Substitutions in a nanobody designed against a RelE/ParE family toxin

The binder covers the N-terminal strand and parts of two helices of its target, a type II toxin-antitoxin system RelE/ParE family toxin from Betaproteobacteria. All structures here are computed, and every statement about binding rests on a prediction of the interface, not on a measurement.

Target sequence: MLHVFIQPEAAQGLEAAVDYYAQAASPALAERFLIEFETTCANLAERPGIGSLRFAHLLEGAELRTWSLTRFPFRLFYFVEGDTLNILGVEHERRNIAPVPFRSSKKPD

Starting nanobody (VHH, 114 residues): QVQLVESGGGLVQVGGSLRLSCVVSGSVSSLLLIGWYRQAPGKRREMVADIWRSGLAKYAGSVKGRFTISRDNAKKTSYLQMNNVKPEDTGVYYCRLQYSGSYWGQGTQVTVSS

Structure prediction before any mutation:
Amino acid sequence: MLHVFIQPEAAQGLEAAVDYYAQAASPALAERFLIEFETTCANLAERPGIGSLRFAHLLEGAELRTWSLTRFPFRLFYFVEGDTLNILGVEHERRNIAPVPFRSSKKPD
Amino acid sequence: QVQLVESGGGLVQVGGSLRLSCVVSGSVSSLLLIGWYRQAPGKRREMVADIWRSGLAKYAGSVKGRFTISRDNAKKTSYLQMNNVKPEDTGVYYCRLQYSGSYWGQGTQVTVSS
């Protein structure tokens, strides 16, 4: 069983998206966004190979994959290391992807 | 600074019940995903269960149906209800924030006696 770990940048992106939906729309919409994010992470943990390699060049040393949420305009960036599904980014689909490569905050001891 | 403190460990008889608590304190904007792990002597630390902020929970196969993870977001607390405990459940139980800096608690010992 892969377990999910949310890297710092992804945590910031997720929190920002949840706050945005809660304030600009409603707590109910923010809750639906979070539920789809969670369900997507669970599905990716079961079938990690289903994500696209479109952005694989942005990470060295691991196979970066991406997966778009169905009902929200957000893309997840993730990779597998050992028994961990690492979420590296949660980005709005219209955001221009930064040219700086992703950095993995590998689990400190 | 983020701190996690487990409590509720102790001695419990086979088939008995025990409830563990994990209180999170410090500068944390969100408790997105809280996990419980355990480590028996000479074994790897293994995931027991985790729970998302929304309440979505997942369990290791070895505890499914016997353990229940829950959380109280207002109290920044997660609970692990351990029912029908077995000798294999003996170990140190840790809680963890599964995001950002990988914050762990100090652990609480659970010992299942026959």

Numbering is sequential along each chain and follows no antibody scheme. In the starting model, binder Q98 and S100 in CDR3 form backbone-to-backbone hydrogen bonds with I6 on the target's strand. CDR2 reaches the helix bearing target E38 and C41, while binder S29 in CDR1 hydrogen-bonds to target E15 on the other helix. All substitutions are in the binder. Each variant is built on, and compared with, the best design so far, called the baseline.

(1) L56->N replaces a CDR2 leucine that grazes target E38 and T39. The binder is predicted to underperform the baseline by a wide margin, and the substitution is dropped. The variant cannot be placed on the target with confidence. A nonpolar side chain may be preferred here, but such light contacts do not explain so large a loss.

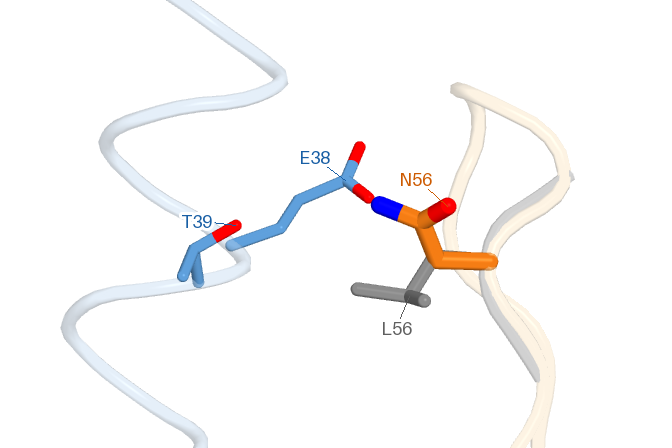
L56->N laid onto the earlier pose near target E38 and T39, with the old side chain gray, the new one orange and target residues blue. In every panel, a dashed line is a polar contact in that particular model; the text goes by what most predictions agree on, which may be fewer bonds.

(2) R53->L + Y59->F alters two CDR2 residues with marginal contacts, R53 to target L34 and E38, and Y59 to target M1. Predicted binding is much weaker, so the starting design remains the baseline. No reliable pose emerges. Losing a positive charge near target E38 may contribute, although the two substitutions cannot be separated.

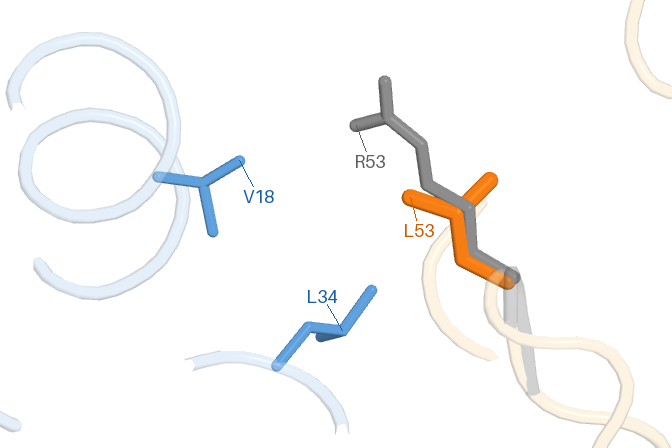
R53->L laid onto the earlier pose, with target V18 and L34.

(3) W52->F + S102->D changes the CDR2 tryptophan that lies against target V4, I6, F37, E38 and C41, and the CDR3 serine that rests on target F5. The modelled complex binds more tightly than the baseline, and both substitutions are carried forward. F52 retains target V4, E38 and C41, and D102 stays against target F5. The smaller ring may fit more easily between strand and helix, but neither position gains a partner, and neither substitution can be credited alone.

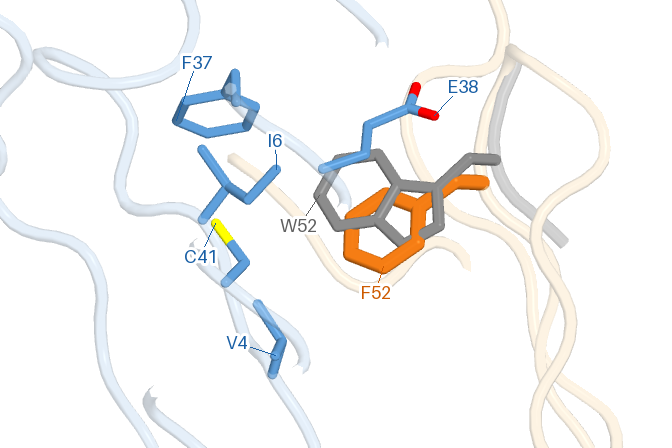
W52->F with target V4, I6, F37, E38 and C41.

(4) L56->V + K58->H falls in CDR2, where L56 now leans on target E38, and K58 contacts target M1 and hydrogen-bonds to the backbone of target L2. Computed affinity turns out far lower, and the baseline stands. The model settles on no dependable arrangement. Both new side chains are shorter, so either may fail to reach its former partner.

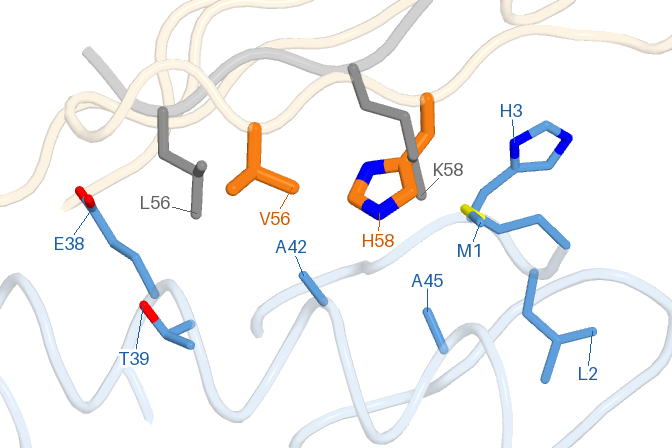
L56->V + K58->H with target M1, L2, H3, E38, T39, A42 and A45.

(5) S100->T adds a methyl group to the CDR3 serine whose backbone pairs with target I6. The binder is predicted to fall far short of the baseline and is set aside. The pose shifts, and T100 only brushes target A11. Binder Q98 also loses its backbone pairing with target I6, S29 its bond to target E15, and F52 its contact with target V4. A branched side chain probably crowds a spot where the backbones must approach closely.

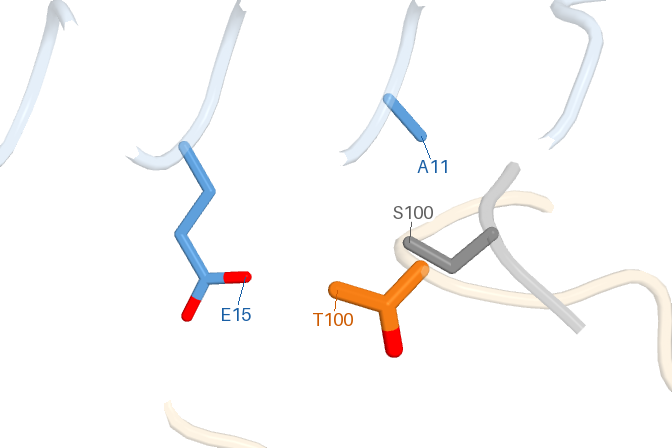
S100->T with target A11 and E15, the old binder laid onto the new pose.

(6) S54->H + Y99->L replaces a CDR2 serine that hydrogen-bonds to target E38 through both backbone and side chain, and a CDR3 tyrosine seated on target I6 and A11. Binding is expected to be much weaker, and neither substitution is kept. The variant's placement is uncertain. Histidine may be too bulky beside the glutamate, or leucine may cover too little of the tyrosine's site.

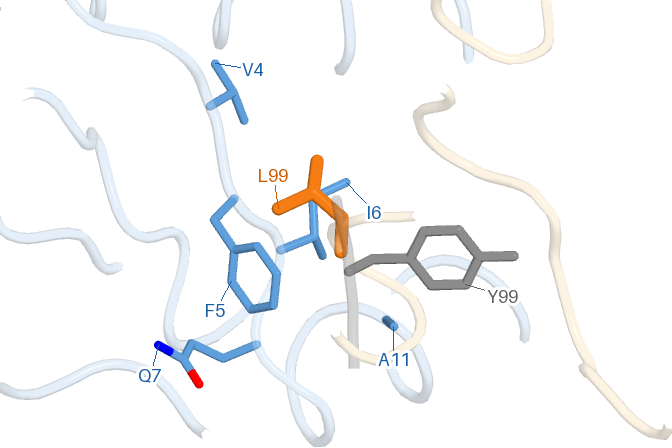
Y99->L laid onto the earlier pose, with target V4, F5, I6, Q7 and A11.

(7) L56->G + R96->Y removes the leucine side chain beside target E38 and replaces the CDR3 arginine that hydrogen-bonds to target H3. The complex is predicted to bind far less tightly than the baseline, which is retained. No trustworthy pose is available. Glycine may loosen CDR2, and a rigid tyrosine ring may be unable to reproduce the arginine's bond.

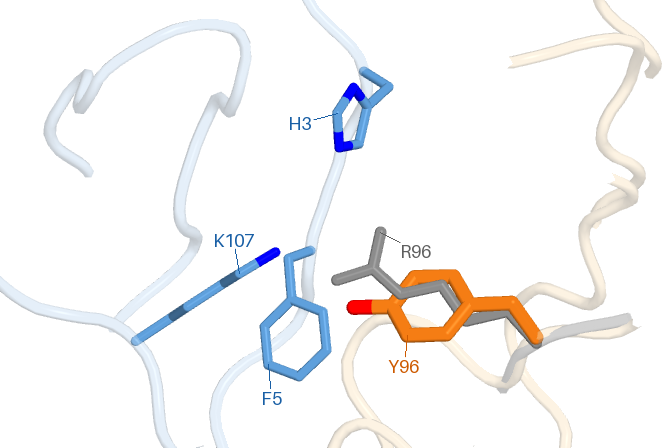
R96->Y laid onto the earlier pose, with target H3, F5 and K107.

(8) S54->R + S100->N enlarges the serines bonded to target E38 and I6, respectively. Predicted affinity turns out much lower, and the variant is discarded. In a shifted pose, R54 forms salt bridges with target E15 and D19, while N100 only skims target F5. Binder L32 gains contact with target I6, but K58 and Q98 lose their bonds to the backbone of target L2 and V4, and D102 leaves target F5. The new charge pairs apparently do not compensate for the loosened hold on the strand.

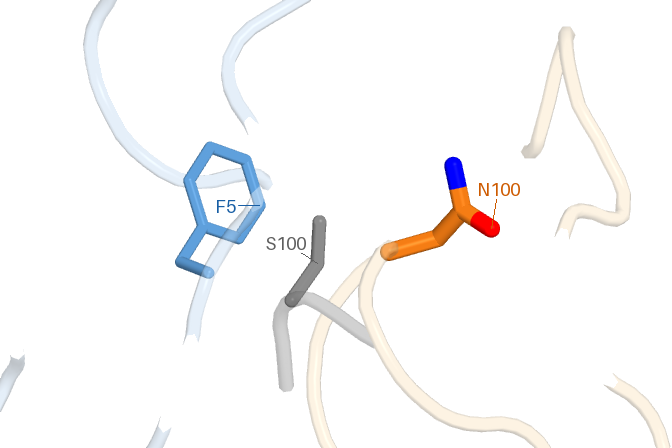
S100->N with target F5, the old binder laid onto the new pose.

(9) F52->M puts a flexible chain in place of the ring that meets target V4, E38 and C41. The modelled binder greatly underperforms the baseline, so F52 stays. The nanobody docks differently, with M52 against target L14 and L34. Since tryptophan and phenylalanine both support the original arrangement, this site probably needs a flat aromatic surface more than hydrophobicity alone.

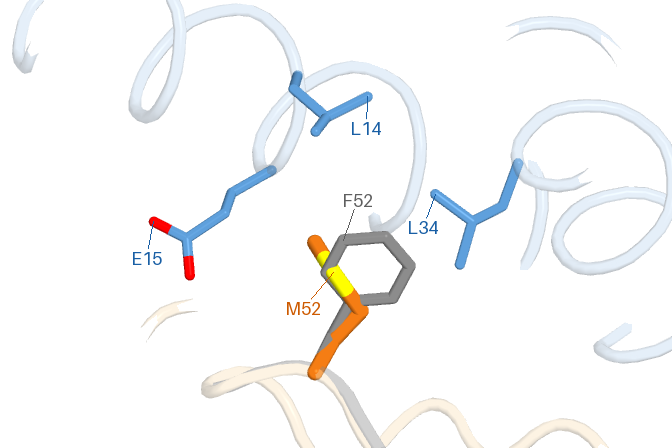
F52->M with target L14, E15 and L34, the old binder laid onto the new pose.

(10) S54->R + Q98->I changes the serine bonded to target E38 and the CDR3 glutamine that lies on target F5 and hydrogen-bonds to the backbone of target V4 and I6. Computed binding is far weaker, and the baseline is unchanged. In a different pose, I98 has no lasting contact, while R54 lies against target E15 and D19 and forms a salt bridge with the latter. As in variant 8, arginine may be drawing CDR2 toward this acidic patch, though neither variant isolates it.

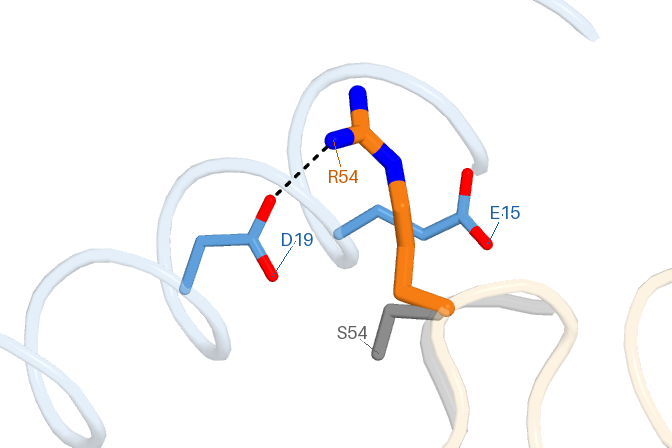
S54->R with target E15 and D19, the old binder laid onto the new pose.

(11) R96->L replaces only the arginine bonded to target H3. The complex is expected to bind much less tightly than the baseline, and R96 is retained. L96 makes no consistent contact and the pose shifts. Binder L33 leaves target V4, and Q98 loses its bonds to the backbone of target V4 and I6. The long polar side chain therefore seems to help align CDR3 with the strand.

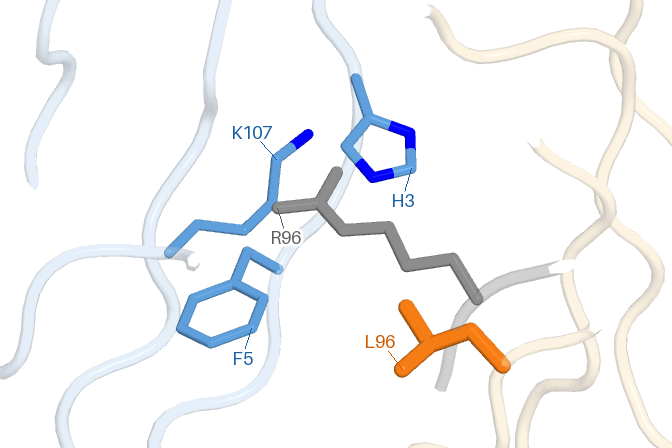
R96->L with target H3, F5 and K107.

(12) L97->V + S100->Q alters a CDR3 leucine at the fringe of target F5 and the serine paired with target I6. Modelled affinity turns out far lower, and both are dropped. V97 has no stable partner, Q100 lightly meets target P8 and A11, and binder Q98 loses its backbone pairing with target I6. Threonine, asparagine and glutamine at position 100 each accompany loss of that residue's own backbone bond, suggesting a size limit, although only threonine is tested alone.

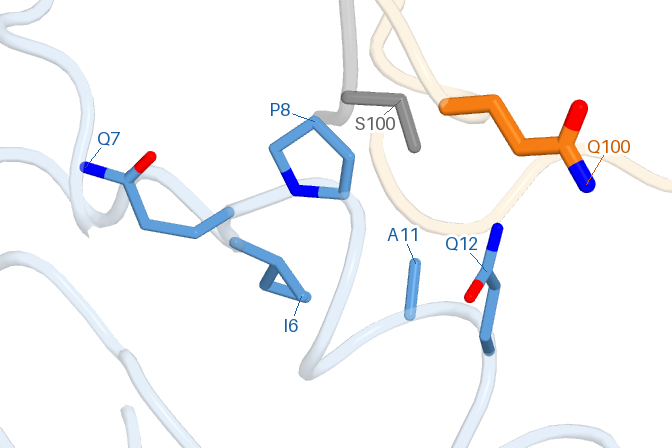
S100->Q with target I6, Q7, P8, A11 and Q12.

(13) L97->T + Y99->V changes the same leucine near target F5, along with the tyrosine covering target I6 and A11. The binder is predicted to underperform the baseline and is not carried forward. T97 makes no persistent contact, and V99 keeps target I6 but not A11. Binder F52 also parts from target V4, and D102 from target F5. Valine is plausibly too short to bridge strand and helix, though threonine may share in the loss.

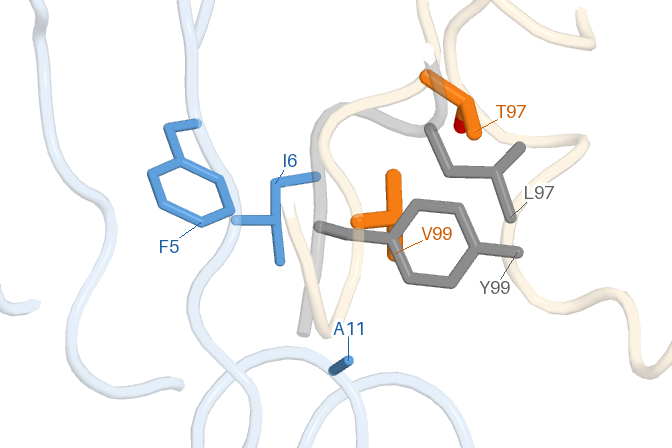
L97->T + Y99->V with target F5, I6 and A11.

(14) L56->Y + Y99->F enlarges the residue against target E38 and removes the hydroxyl from the ring on target I6 and A11. Predicted binding is much weaker, and the baseline holds. The nanobody adopts another pose, with Y56 on target V18 and A22. F99 lies on target V4 and I6 and pairs with the latter's backbone. Added bulk at 56, the missing hydroxyl at 99, or both may drive the rearrangement.

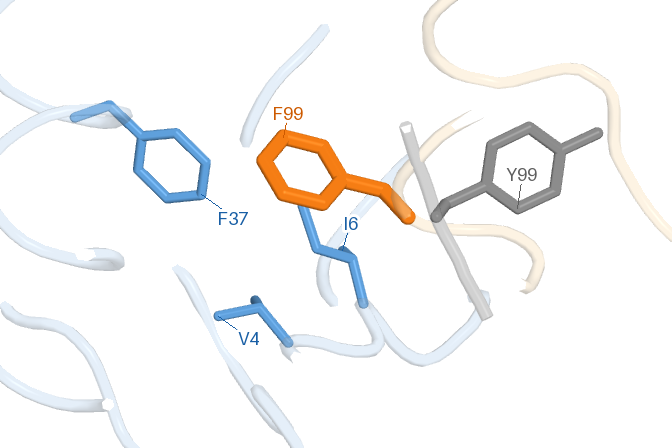
Y99->F with target V4, I6 and F37, the old binder laid onto the new pose.

(15) K58->R replaces the CDR2 lysine that lies along target M1 and bonds to the backbone of target L2. The computed complex binds more tightly than the baseline, and the substitution is carried forward. R58 keeps the same partners. Elsewhere, binder Y99 gains target L14, while F52 loses target V4, R53 loses target L34, and Q98 loses its bond to the backbone of target V4. Arginine's longer reach and broader hydrogen-bonding group may suit the target's N-terminus, but this mixed exchange of contacts does not clearly explain the gain.

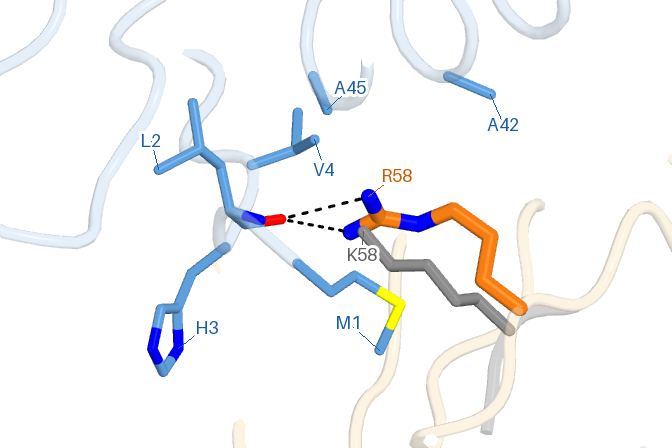
K58->R with target M1, L2, H3, V4, A42 and A45.

(16) G101->F places a large ring on a CDR3 glycine that scarcely reaches target F5. Expected affinity turns out far lower, and glycine is kept. The nanobody sits differently, and F101 finds no steady partner. The loop may depend on glycine's small size or backbone flexibility to follow the strand.

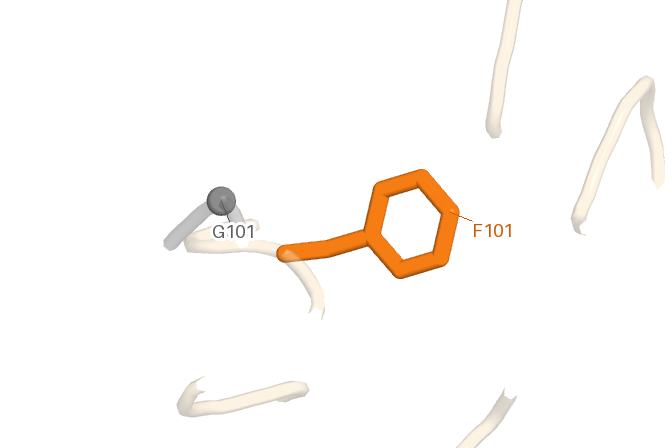
G101->F, the old binder laid onto the new pose, with no target residue close enough to draw.

The best design overall is variant 15, which carries W52->F + K58->R + S102->D. It is predicted to bind far better than the starting nanobody, and its interface is modelled with confidence.

Final sequence: QVQLVESGGGLVQVGGSLRLSCVVSGSVSSLLLIGWYRQAPGKRREMVADIFRSGLARYAGSVKGRFTISRDNAKKTSYLQMNNVKPEDTGVYYCRLQYSGDYWGQGTQVTVSS

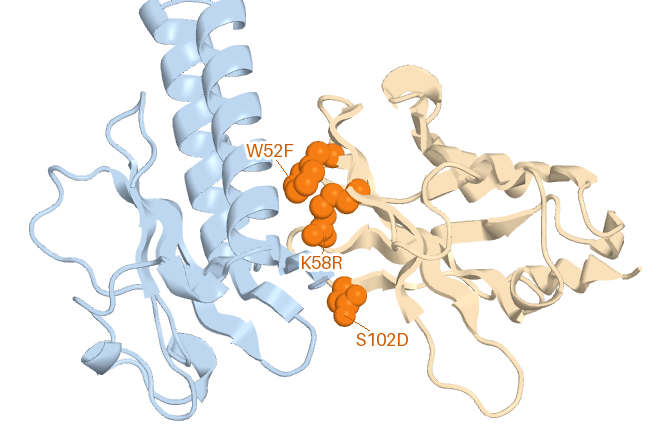
The whole final complex, with the target pale blue, the binder pale orange and the side chains that differ from the start as orange spheres.

The predictions favor a binder that pairs with the target's N-terminal strand while holding both helices. In CDR3, Q98 and a small S100 supply the backbone pairing with target I6, apparently supported by arginine at 96 and glycine at 101. Tyrosine suits position 99, where in the final model it covers target I6, A11, L14 and E15 and hydrogen-bonds to E15 and the backbone of A11. Binder D102 rests on target F5, although its contribution is not separated from that of F52.

In CDR2, the predictions favor an aromatic ring at 52 against target E38 and C41, a small hydrogen-bonding serine at 54 and leucine at 56 beside target E38, and arginine at 58 toward target M1 and L2. Binder S29, L32 and L33 in CDR1 and framework Y37 and M47 complete the interface but are untested.

The predictions disfavor larger side chains at 100 or 101, methionine at 52, asparagine at 56 and leucine at 96. Bulky residues at 54 and replacements for Q98 or Y99 also fare poorly, though only paired substitutions test them. No variant that moves the binder from its pose improves predicted binding, even when it gains salt bridges.